# Designing a minibinder for a Chlorella Barwin-domain protein

The target is a Barwin domain-containing protein, or possibly one domain of it, from the Chlorella clade of green algae.

Target sequence: MSASADSASPSPPSTPSVGAFASSSSSNNDGKCLNGSEATLVQYLGPVRSTYHFYHPDYNVSTVYCADSFAGKARSWDLEFPWVAYCAPFLGGMTQDKCGKLLRITNASGGMRLIVRVVDSCGNNGMDLDQQSAFNPLDTEGSGYLQGYINLTLELVEC

The site combines loops, strands and short helices, mixing hydrophobic and polar residues. An 84-residue helical minibinder meets it mainly through its third helix.

Starting binder, the first lead: QRREELSELLSEAQSLGDSEEIRRVLRDILGIFEEDDDFSLWSVAQIRLQARAYLQRYAGNERLRRILEELIARAEEIMREFEQ

In silico complex, binder last:
Amino acid sequence: MSASADSASPSPPSTPSVGAFASSSSSNNDGKCLNGSEATLVQYLGPVRSTYHFYHPDYNVSTVYCADSFAGKARSWDLEFPWVAYCAPFLGGMTQDKCGKLLRITNASGGMRLIVRVVDSCGNNGMDLDQQSAFNPLDTEGSGYLQGYINLTLELVEC
Amino acid sequence: QRREELSELLSEAQSLGDSEEIRRVLRDILGIFEEDDDFSLWSVAQIRLQARAYLQRYAGNERLRRILEELIARAEEIMREFEQ
Repeated sequence: MSASADSASPSPPSTPSVGAFASSSSSNNDGKCLNGSEATLVQYLGPVRSTYHFYHPDYNVSTVYCADSFAGKARSWDLEFPWVAYCAPFLGGMTQDKCGKLLRITNASGGMRLIVRVVDSCGNNGMDLDQQSAFNPLDTEGSGYLQGYINLTLELVEC
Repeated sequence: QRREELSELLSEAQSLGDSEEIRRVLRDILGIFEEDDDFSLWSVAQIRLQARAYLQRYAGNERLRRILEELIARAEEIMREFEQ
């Protein structure tokens, strides 16, 4: 489907709805996708192990890997979803084009799933979830904190 | 003060619940206050996100559901005030 890749291929007319106008682009407004059932599956990626990171209350978004992608965004936009640092091998690993993308993550053992926003990179070949807003709620069995990780499945989604 | 409004709501929730589920959820949310010396937009947003996640996790607990919905609504009001 190479024709769908670059916004209307060649005819980005004044009718960019064919592609580049692409409000259907991955940068769509994500504020209304409150649970996984409202998200549009882009691609199933596979199993992933996630550790946790505490993003401090006075955390400066300019220090994360995706800092440039947040320029010009309203402060509330970068607080609409829990944050995740991504370094899984899927999709060619962590690159700048993954910044801001939404991942649906599922803890199958507890039936719990969340949507999180990629804002940072990591080094564990998996993910590093914000502890308070994502890791703790997903840890339905209660063992993840002491163990240091939980096992999840990962999907790329759009809202 | 807005911190007091959220703390009061959580205190009321504690007086209503004697289930381990409710105590666990409230302890996790209260932990956000313990980690933030200042009552910040970030902390209010974290309360909102945690409450949303726990609302999904505990949807079958009617009492906890109502508490979490109110927490989300109050956090959203406070966040709007921060934006002004």

All structures and changes in binding described here are predictions, not measurements. Every mutation is made in the binder, and each mutant is compared with the current lead, which stays unless replaced.

## 1. What do Asp36 to Phe, Ser43 to Phe and Gln46 to Arg do?

Prediction: The mutant binds far more weakly, with no reliable pose. In the lead, Asp36 and, faintly, Ser43 touch target Pro57, while Gln46 hydrogen-bonds to target Ser133. Three larger side chains may crowd this area.

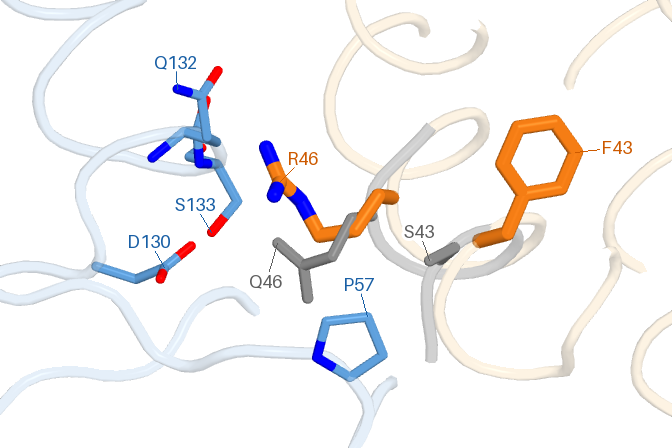
Gln46 to Arg and Ser43 to Phe with target Pro57, Asp130 and Ser133; old side chains are gray, new ones orange and target residues blue. Dashes in these pictures mark polar contacts in a single prediction; the text counts only contacts that most of the models share.

## 2. How does Glu35 to Arg fare with Leu49 to Glu?

Prediction: Affinity falls sharply, and the binder cannot be placed with confidence. Glu35 in helix 2 lay against target Phe54. Leu49, midway along helix 3, covered target Phe81, Pro82 and Ser133, a largely hydrophobic patch where burying a charge is probably costly.

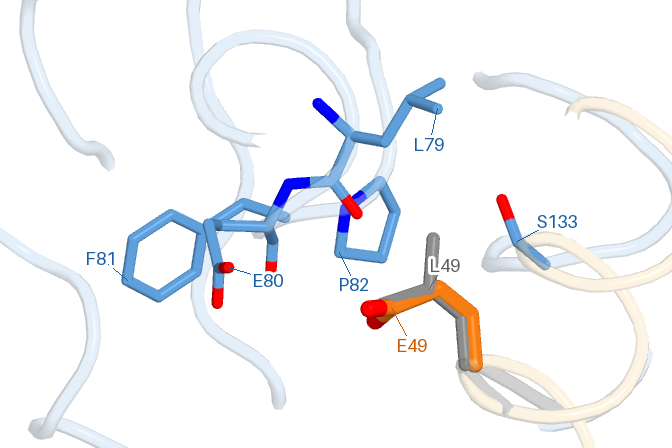
Leu49 to Glu, overlaid on the earlier pose, with target Glu80, Phe81 and Pro82.

## 3. What follows from Leu41 to Pro and Gln56 to His?

Prediction: This mutant ranks far worse, and its pose is uncertain. Leu41 rested against target Leu79, while Gln56 met target Met112 and hydrogen-bonded to the target's Arg113 backbone. Proline may distort the start of helix 3, and histidine may miss that bond.

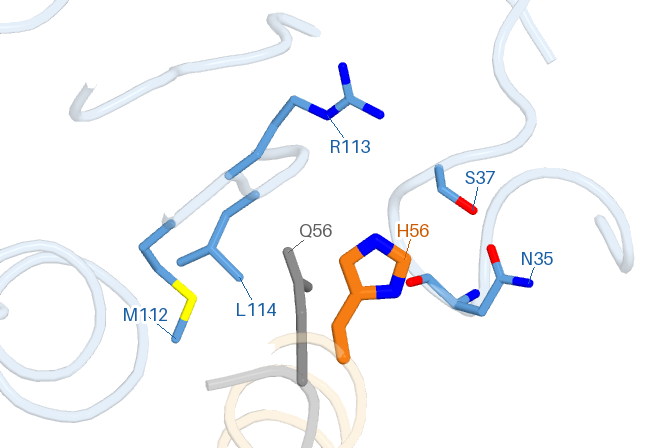
Gln56 to His with target Met112, Arg113 and Leu114.

## 4. What happens with Ala45 to Tyr and Tyr54 to Leu?

Prediction: Binding is greatly reduced, leaving no dependable pose. Ala45 sat against target Leu79, where a ring may be too bulky. Tyr54 lay against target Pro137, a favorable aromatic–proline pairing that leucine cannot reproduce.

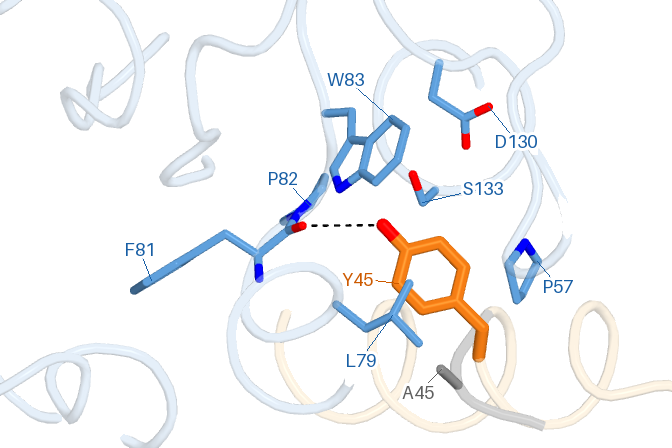
Ala45 to Tyr with target Leu79, Phe81 and Trp83.

## 5. What comes of Ile32 to Leu, Glu35 to Asn and Leu49 to Met?

Prediction: Binding is essentially unchanged. Met49, flexible and hydrophobic, keeps leucine's partners and adds target Leu79. Leu32 loses a faint touch on target Gln132, and Asn35 leaves target Phe54. Binder Asp36 loses target Pro57, and binder Gln50 trades its hydrogen bond to the target's Gln132 backbone for contact with target Ser133. Gains and losses may cancel.

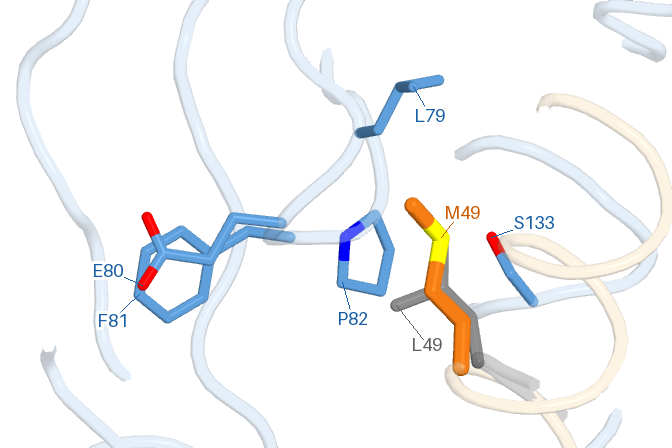
Leu49 to Met with target Leu79, Phe81, Pro82 and Ser133.

## 6. What do Glu35 to Pro, Leu49 to Asn and Ala53 to Arg do?

Prediction: The mutant comes out far behind, without a trustworthy pose. Proline may disturb helix 2, and polar asparagine is a poor chemical match for target Phe81 and Pro82. Arginine brings bulk and charge where Ala53 nestled against target Leu114 and Pro137.

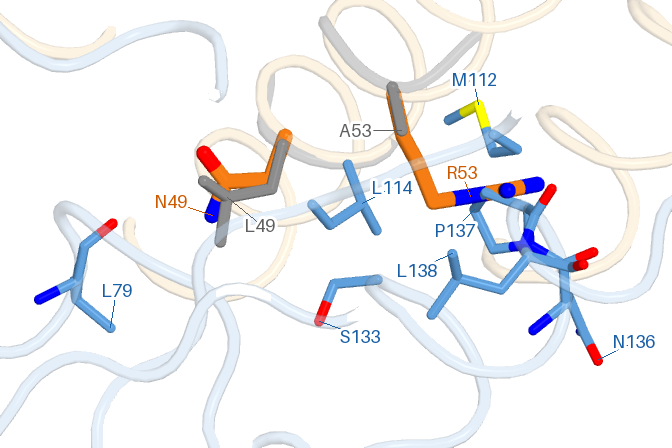
Leu49 to Asn and Ala53 to Arg, overlaid on the earlier pose, with target Leu114, Ser133 and Pro137.

## 7. How does Ile32 to Met fare with Ala53 to Tyr?

Prediction: Affinity drops steeply, and the placement is again uncertain. Ile32 only grazed target Gln132, so Tyr53 is the likelier cause. Together with the arginine mutant, this suggests little room beside target Leu114 and Pro137.

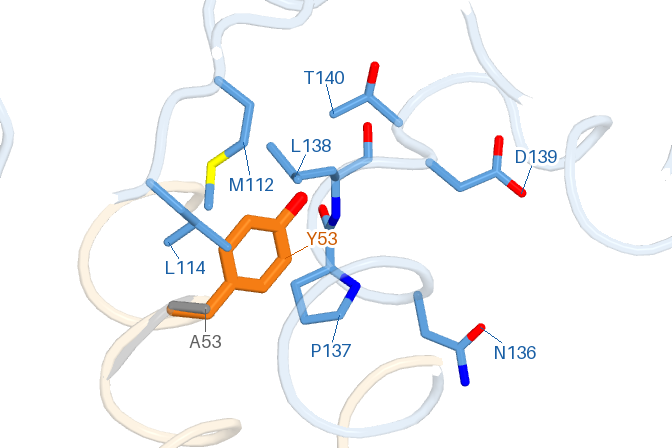
Ala53 to Tyr, overlaid on the earlier pose, with target Leu114 and Pro137.

## 8. What follows from Glu35 to Tyr, Gln56 to Thr and Glu83 to Asp?

Prediction: The mutant ranks about level with the current lead. Tyr35 adds target Pro57 to its contact with target Phe54. Thr56 keeps target Met112 but hydrogen-bonds to target Asn35 instead of Arg113. In helix 4, Asp83 hydrogen-bonds to target Ser76, which glutamate only brushed. Binder Leu41 gains target Arg75, while binder Gln50 loses its backbone bond. The added contacts bring no net advantage.

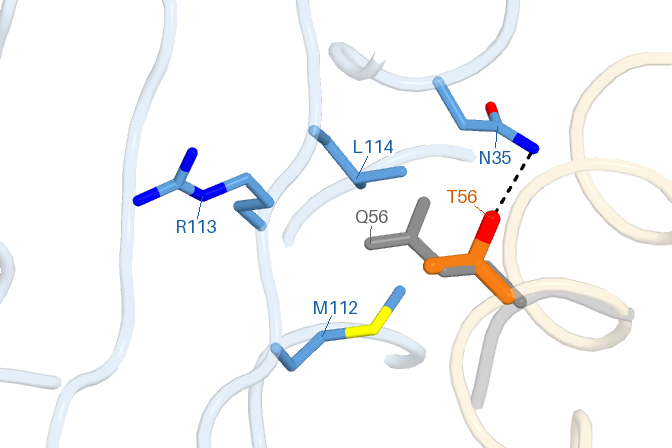
Gln56 to Thr with target Asn35, Met112 and Arg113.

## 9. What happens with Trp42 to Gln and Arg57 to Tyr?

Prediction: The mutant binds more weakly. Trp42 spanned target Tyr55, Pro57 and Leu79, whereas glutamine reaches only Pro57. Tyr57 keeps target Met112 and Thr140 but lacks arginine's hydrogen bond to the target's Pro137 backbone. Binder Gln56 also loses target Met112, and a new contact between binder Met79 and target Leu79 apparently cannot compensate.

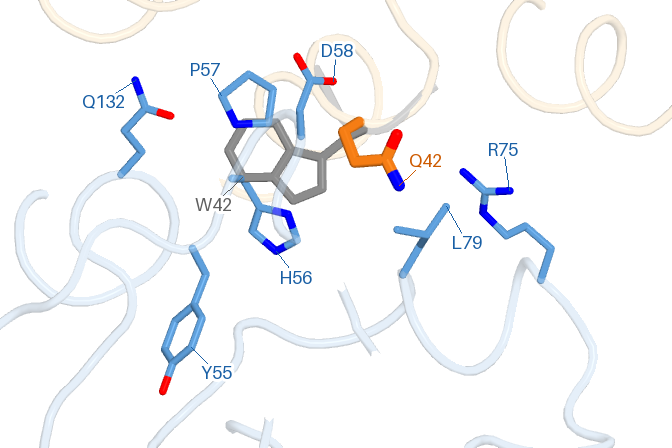
Trp42 to Gln with target Tyr55, Pro57 and Leu79.

## 10. What comes of Tyr54 to Leu and Glu83 to Arg?

Prediction: Binding is much reduced, and no convincing pose emerges. Glu83 had only a marginal contact with target Ser76. Both mutants carrying Leu54 fall far behind, hinting that the tyrosine against target Pro137 matters, though neither isolates it.

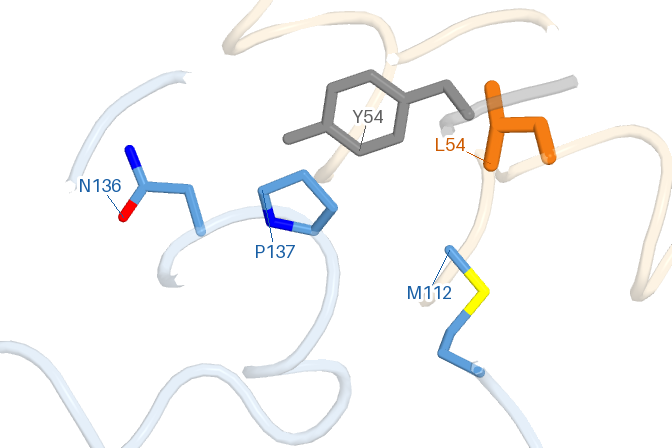
Tyr54 to Leu with target Met112, Asn136 and Pro137.

## 11. What do Glu35 to Tyr, Asp36 to Asn and Gln56 to Ser do?

Prediction: Affinity falls, and the binder shifts position. Tyr35 and Asn36 still meet target Phe54 and Pro57, respectively. Ser56 only skims target Arg113, losing both the hydrogen bond and target Met112, perhaps because serine is too small.

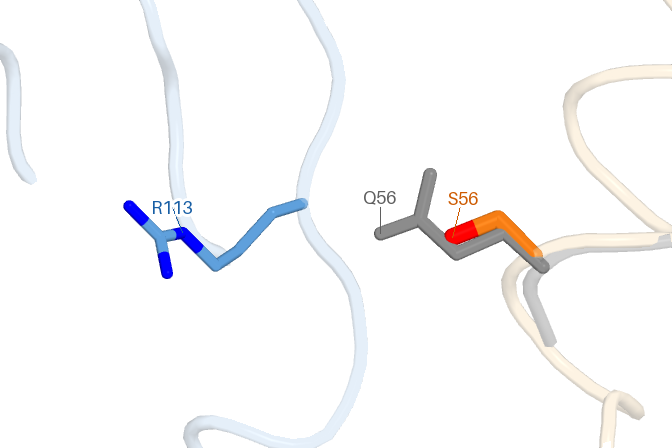
Gln56 to Ser with target Arg113, the old binder overlaid on the new pose.

## 12. How do Glu35 to Asn, Gln56 to Ser and Glu83 to Ala fare?

Prediction: The mutant comes out behind. Asn35 keeps target Phe54 and binder Leu41 gains target Arg75, but neither Ser56 nor Ala83 holds a lasting contact. Unlike threonine, serine at 56 has twice lost target Met112, which may explain the difference.

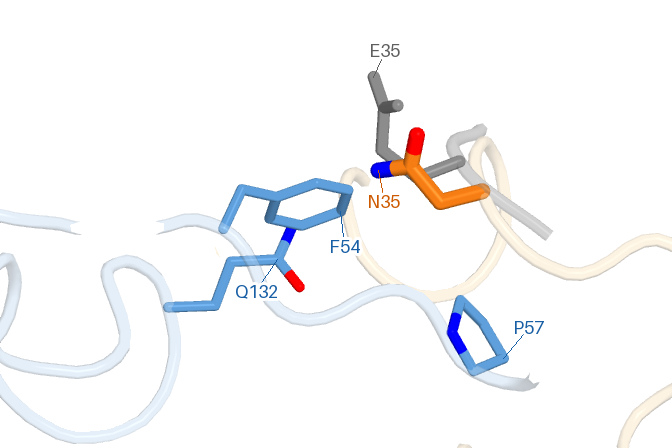
Glu35 to Asn with target Phe54, Pro57 and Gln132.

## 13. What follows from Leu49 to Pro and Glu83 to Asp?

Prediction: Binding is far weaker, with the pose in doubt. Asp83 was tolerated in mutant 8, which points to Pro49. Proline probably kinks helix 3 and removes leucine's cover over target Phe81 and Pro82.

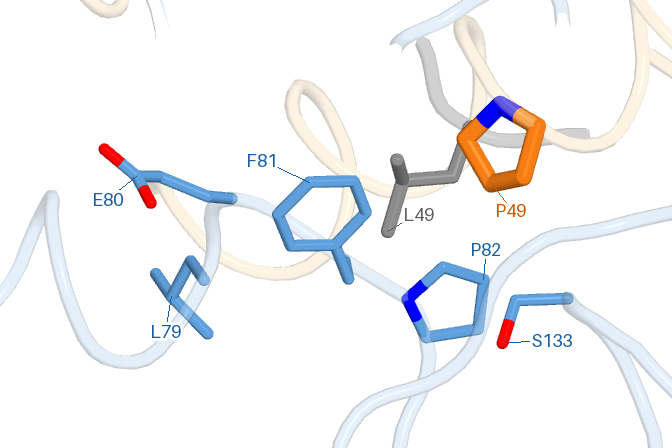
Leu49 to Pro with target Phe81, Pro82 and Ser133.

## 14. What happens with Leu49 to Glu and Tyr54 to Trp?

Prediction: The mutant ranks much worse and has no settled placement. Glu49 again brings charge to a hydrophobic patch, near acidic target Glu80. That alone might suffice, so whether tryptophan suits target Pro137 remains open.

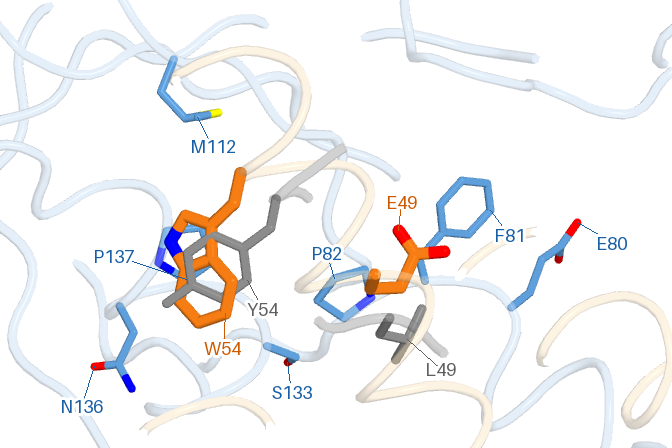
Leu49 to Glu and Tyr54 to Trp with target Glu80, Phe81, Pro82 and Pro137.

## 15. What comes of Trp42 to Thr and Ala45 to Tyr?

Prediction: Affinity falls a long way. Thr42 touches target Pro57 and hydrogen-bonds to its backbone, but loses target Tyr55 and Leu79. Tyr45 keeps target Leu79 and adds Ser76, yet binder Glu35, Asp36 and Leu41 all lose their contacts. The new ring may prop this end of the interface open.

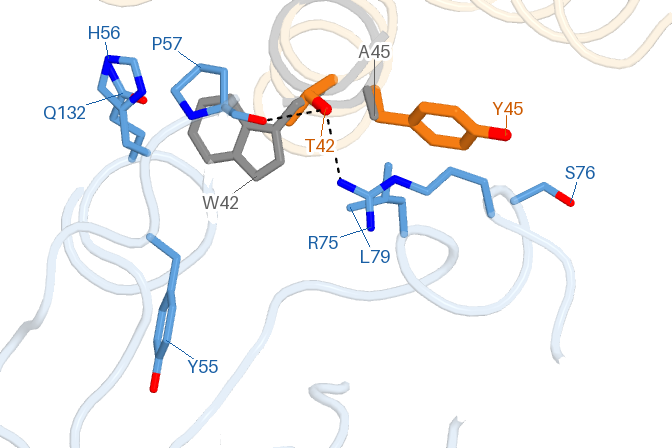
Trp42 to Thr and Ala45 to Tyr with target Tyr55, Pro57, Ser76 and Leu79.

## 16. What do Glu5 to Ser, Phe33 to Leu and Glu35 to Gln do?

Prediction: The mutant binds more tightly and becomes the current lead, carrying all three mutations forward. Position 5 in helix 1 and position 33 in helix 2 make no lasting target contact before or after. Gln35 sheds a negative charge and only brushes target Phe54 and His56. Binder Leu41 gains target Arg75, while binder Gln50 loses its backbone bond. These contacts do not explain the improvement.

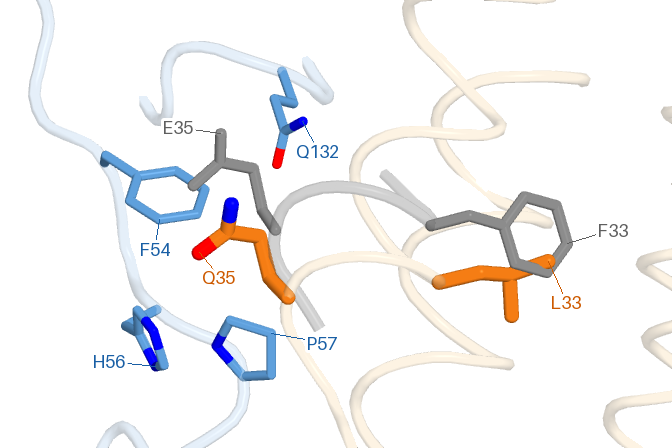
Glu35 to Gln and Phe33 to Leu with target Phe54, His56 and Gln132.

## 17. How does Gly17 to Ala fare with Glu70 to Gln?

Prediction: Affinity rises, and both mutations join the current lead. Neither loop position 17 nor position 70 in helix 4 touches the target steadily, before or after. However, binder Ile32 now rests against target Gln132, and binder Gln35 hydrogen-bonds to that residue and settles against target Phe54. The effect is presumably indirect, perhaps through a stiffer loop or reduced negative charge.

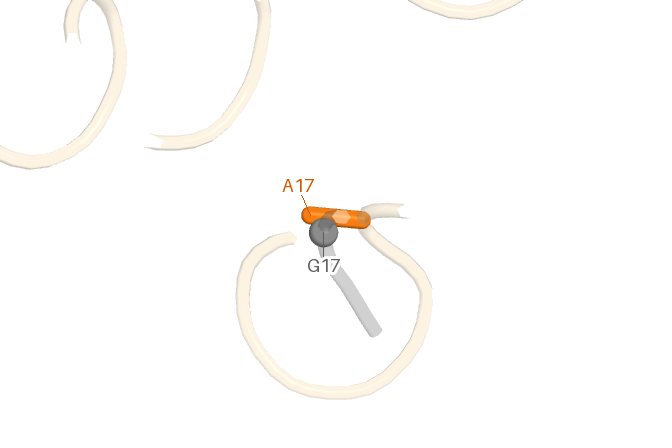
Gly17 to Ala, with no target residue near enough to be drawn.

## 18. What follows from Asp28 to Leu, Trp42 to Val and Tyr54 to Ile?

Prediction: The mutant comes out far behind, with no credible pose. Asp28 in helix 2 only grazed target Asn136. In the current lead, Trp42 hydrogen-bonds to the target's Tyr55 backbone and contacts target Pro57, Leu79 and Trp83, while Tyr54 covers target Pro137. Smaller, branched side chains probably cannot replace these rings.

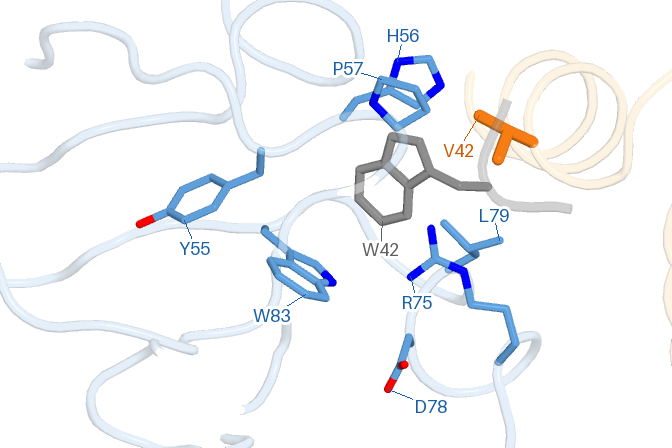
Trp42 to Val with target Tyr55, Pro57, Leu79 and Trp83.

## Which design ranks best overall?

Mutant 17 does, combining Glu5 to Ser, Gly17 to Ala, Phe33 to Leu, Glu35 to Gln and Glu70 to Gln. It is predicted to bind far more tightly than the starting design, with a confidently modelled interface.

Final sequence: QRRESLSELLSEAQSLADSEEIRRVLRDILGILEQDDDFSLWSVAQIRLQARAYLQRYAGNERLRRILEQLIARAEEIMREFEQ

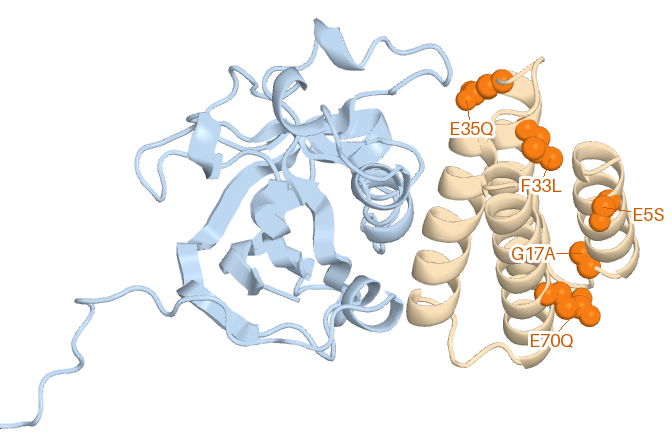
The final complex, with the target pale blue, the binder pale orange and side chains that differ from the start as orange spheres.

## What does this target want from a binder?

The predictions favor keeping the binding face of helix 3 intact, although combined mutations leave each position's role an inference. They favor tryptophan at 42 against target Pro57, Leu79 and Trp83, leucine at 41 beside target Arg75 and Leu79, and leucine or methionine at 49 over target Phe81 and Pro82. Small alanines suit positions 45 and 53, and tyrosine at 54 suits target Pro137.

Polar side chains complete the modelled interface. Binder Gln46 hydrogen-bonds to target Asp130, while binder Gln50, Gln56 and Arg57 reach the target backbone at Gln132, Arg113 and Asn136–Pro137, respectively. Threonine appears tolerable at 56, and position 35 accepts several neutral residues, with glutamine in the best design.

The predictions disfavor helical prolines, polar or charged residues at 49, bulk at 45 or 53, smaller replacements for Trp42 or Tyr54, and serine at 56. The predicted gains come with changes at the rim and away from the interface, leaving the central side chains as they are.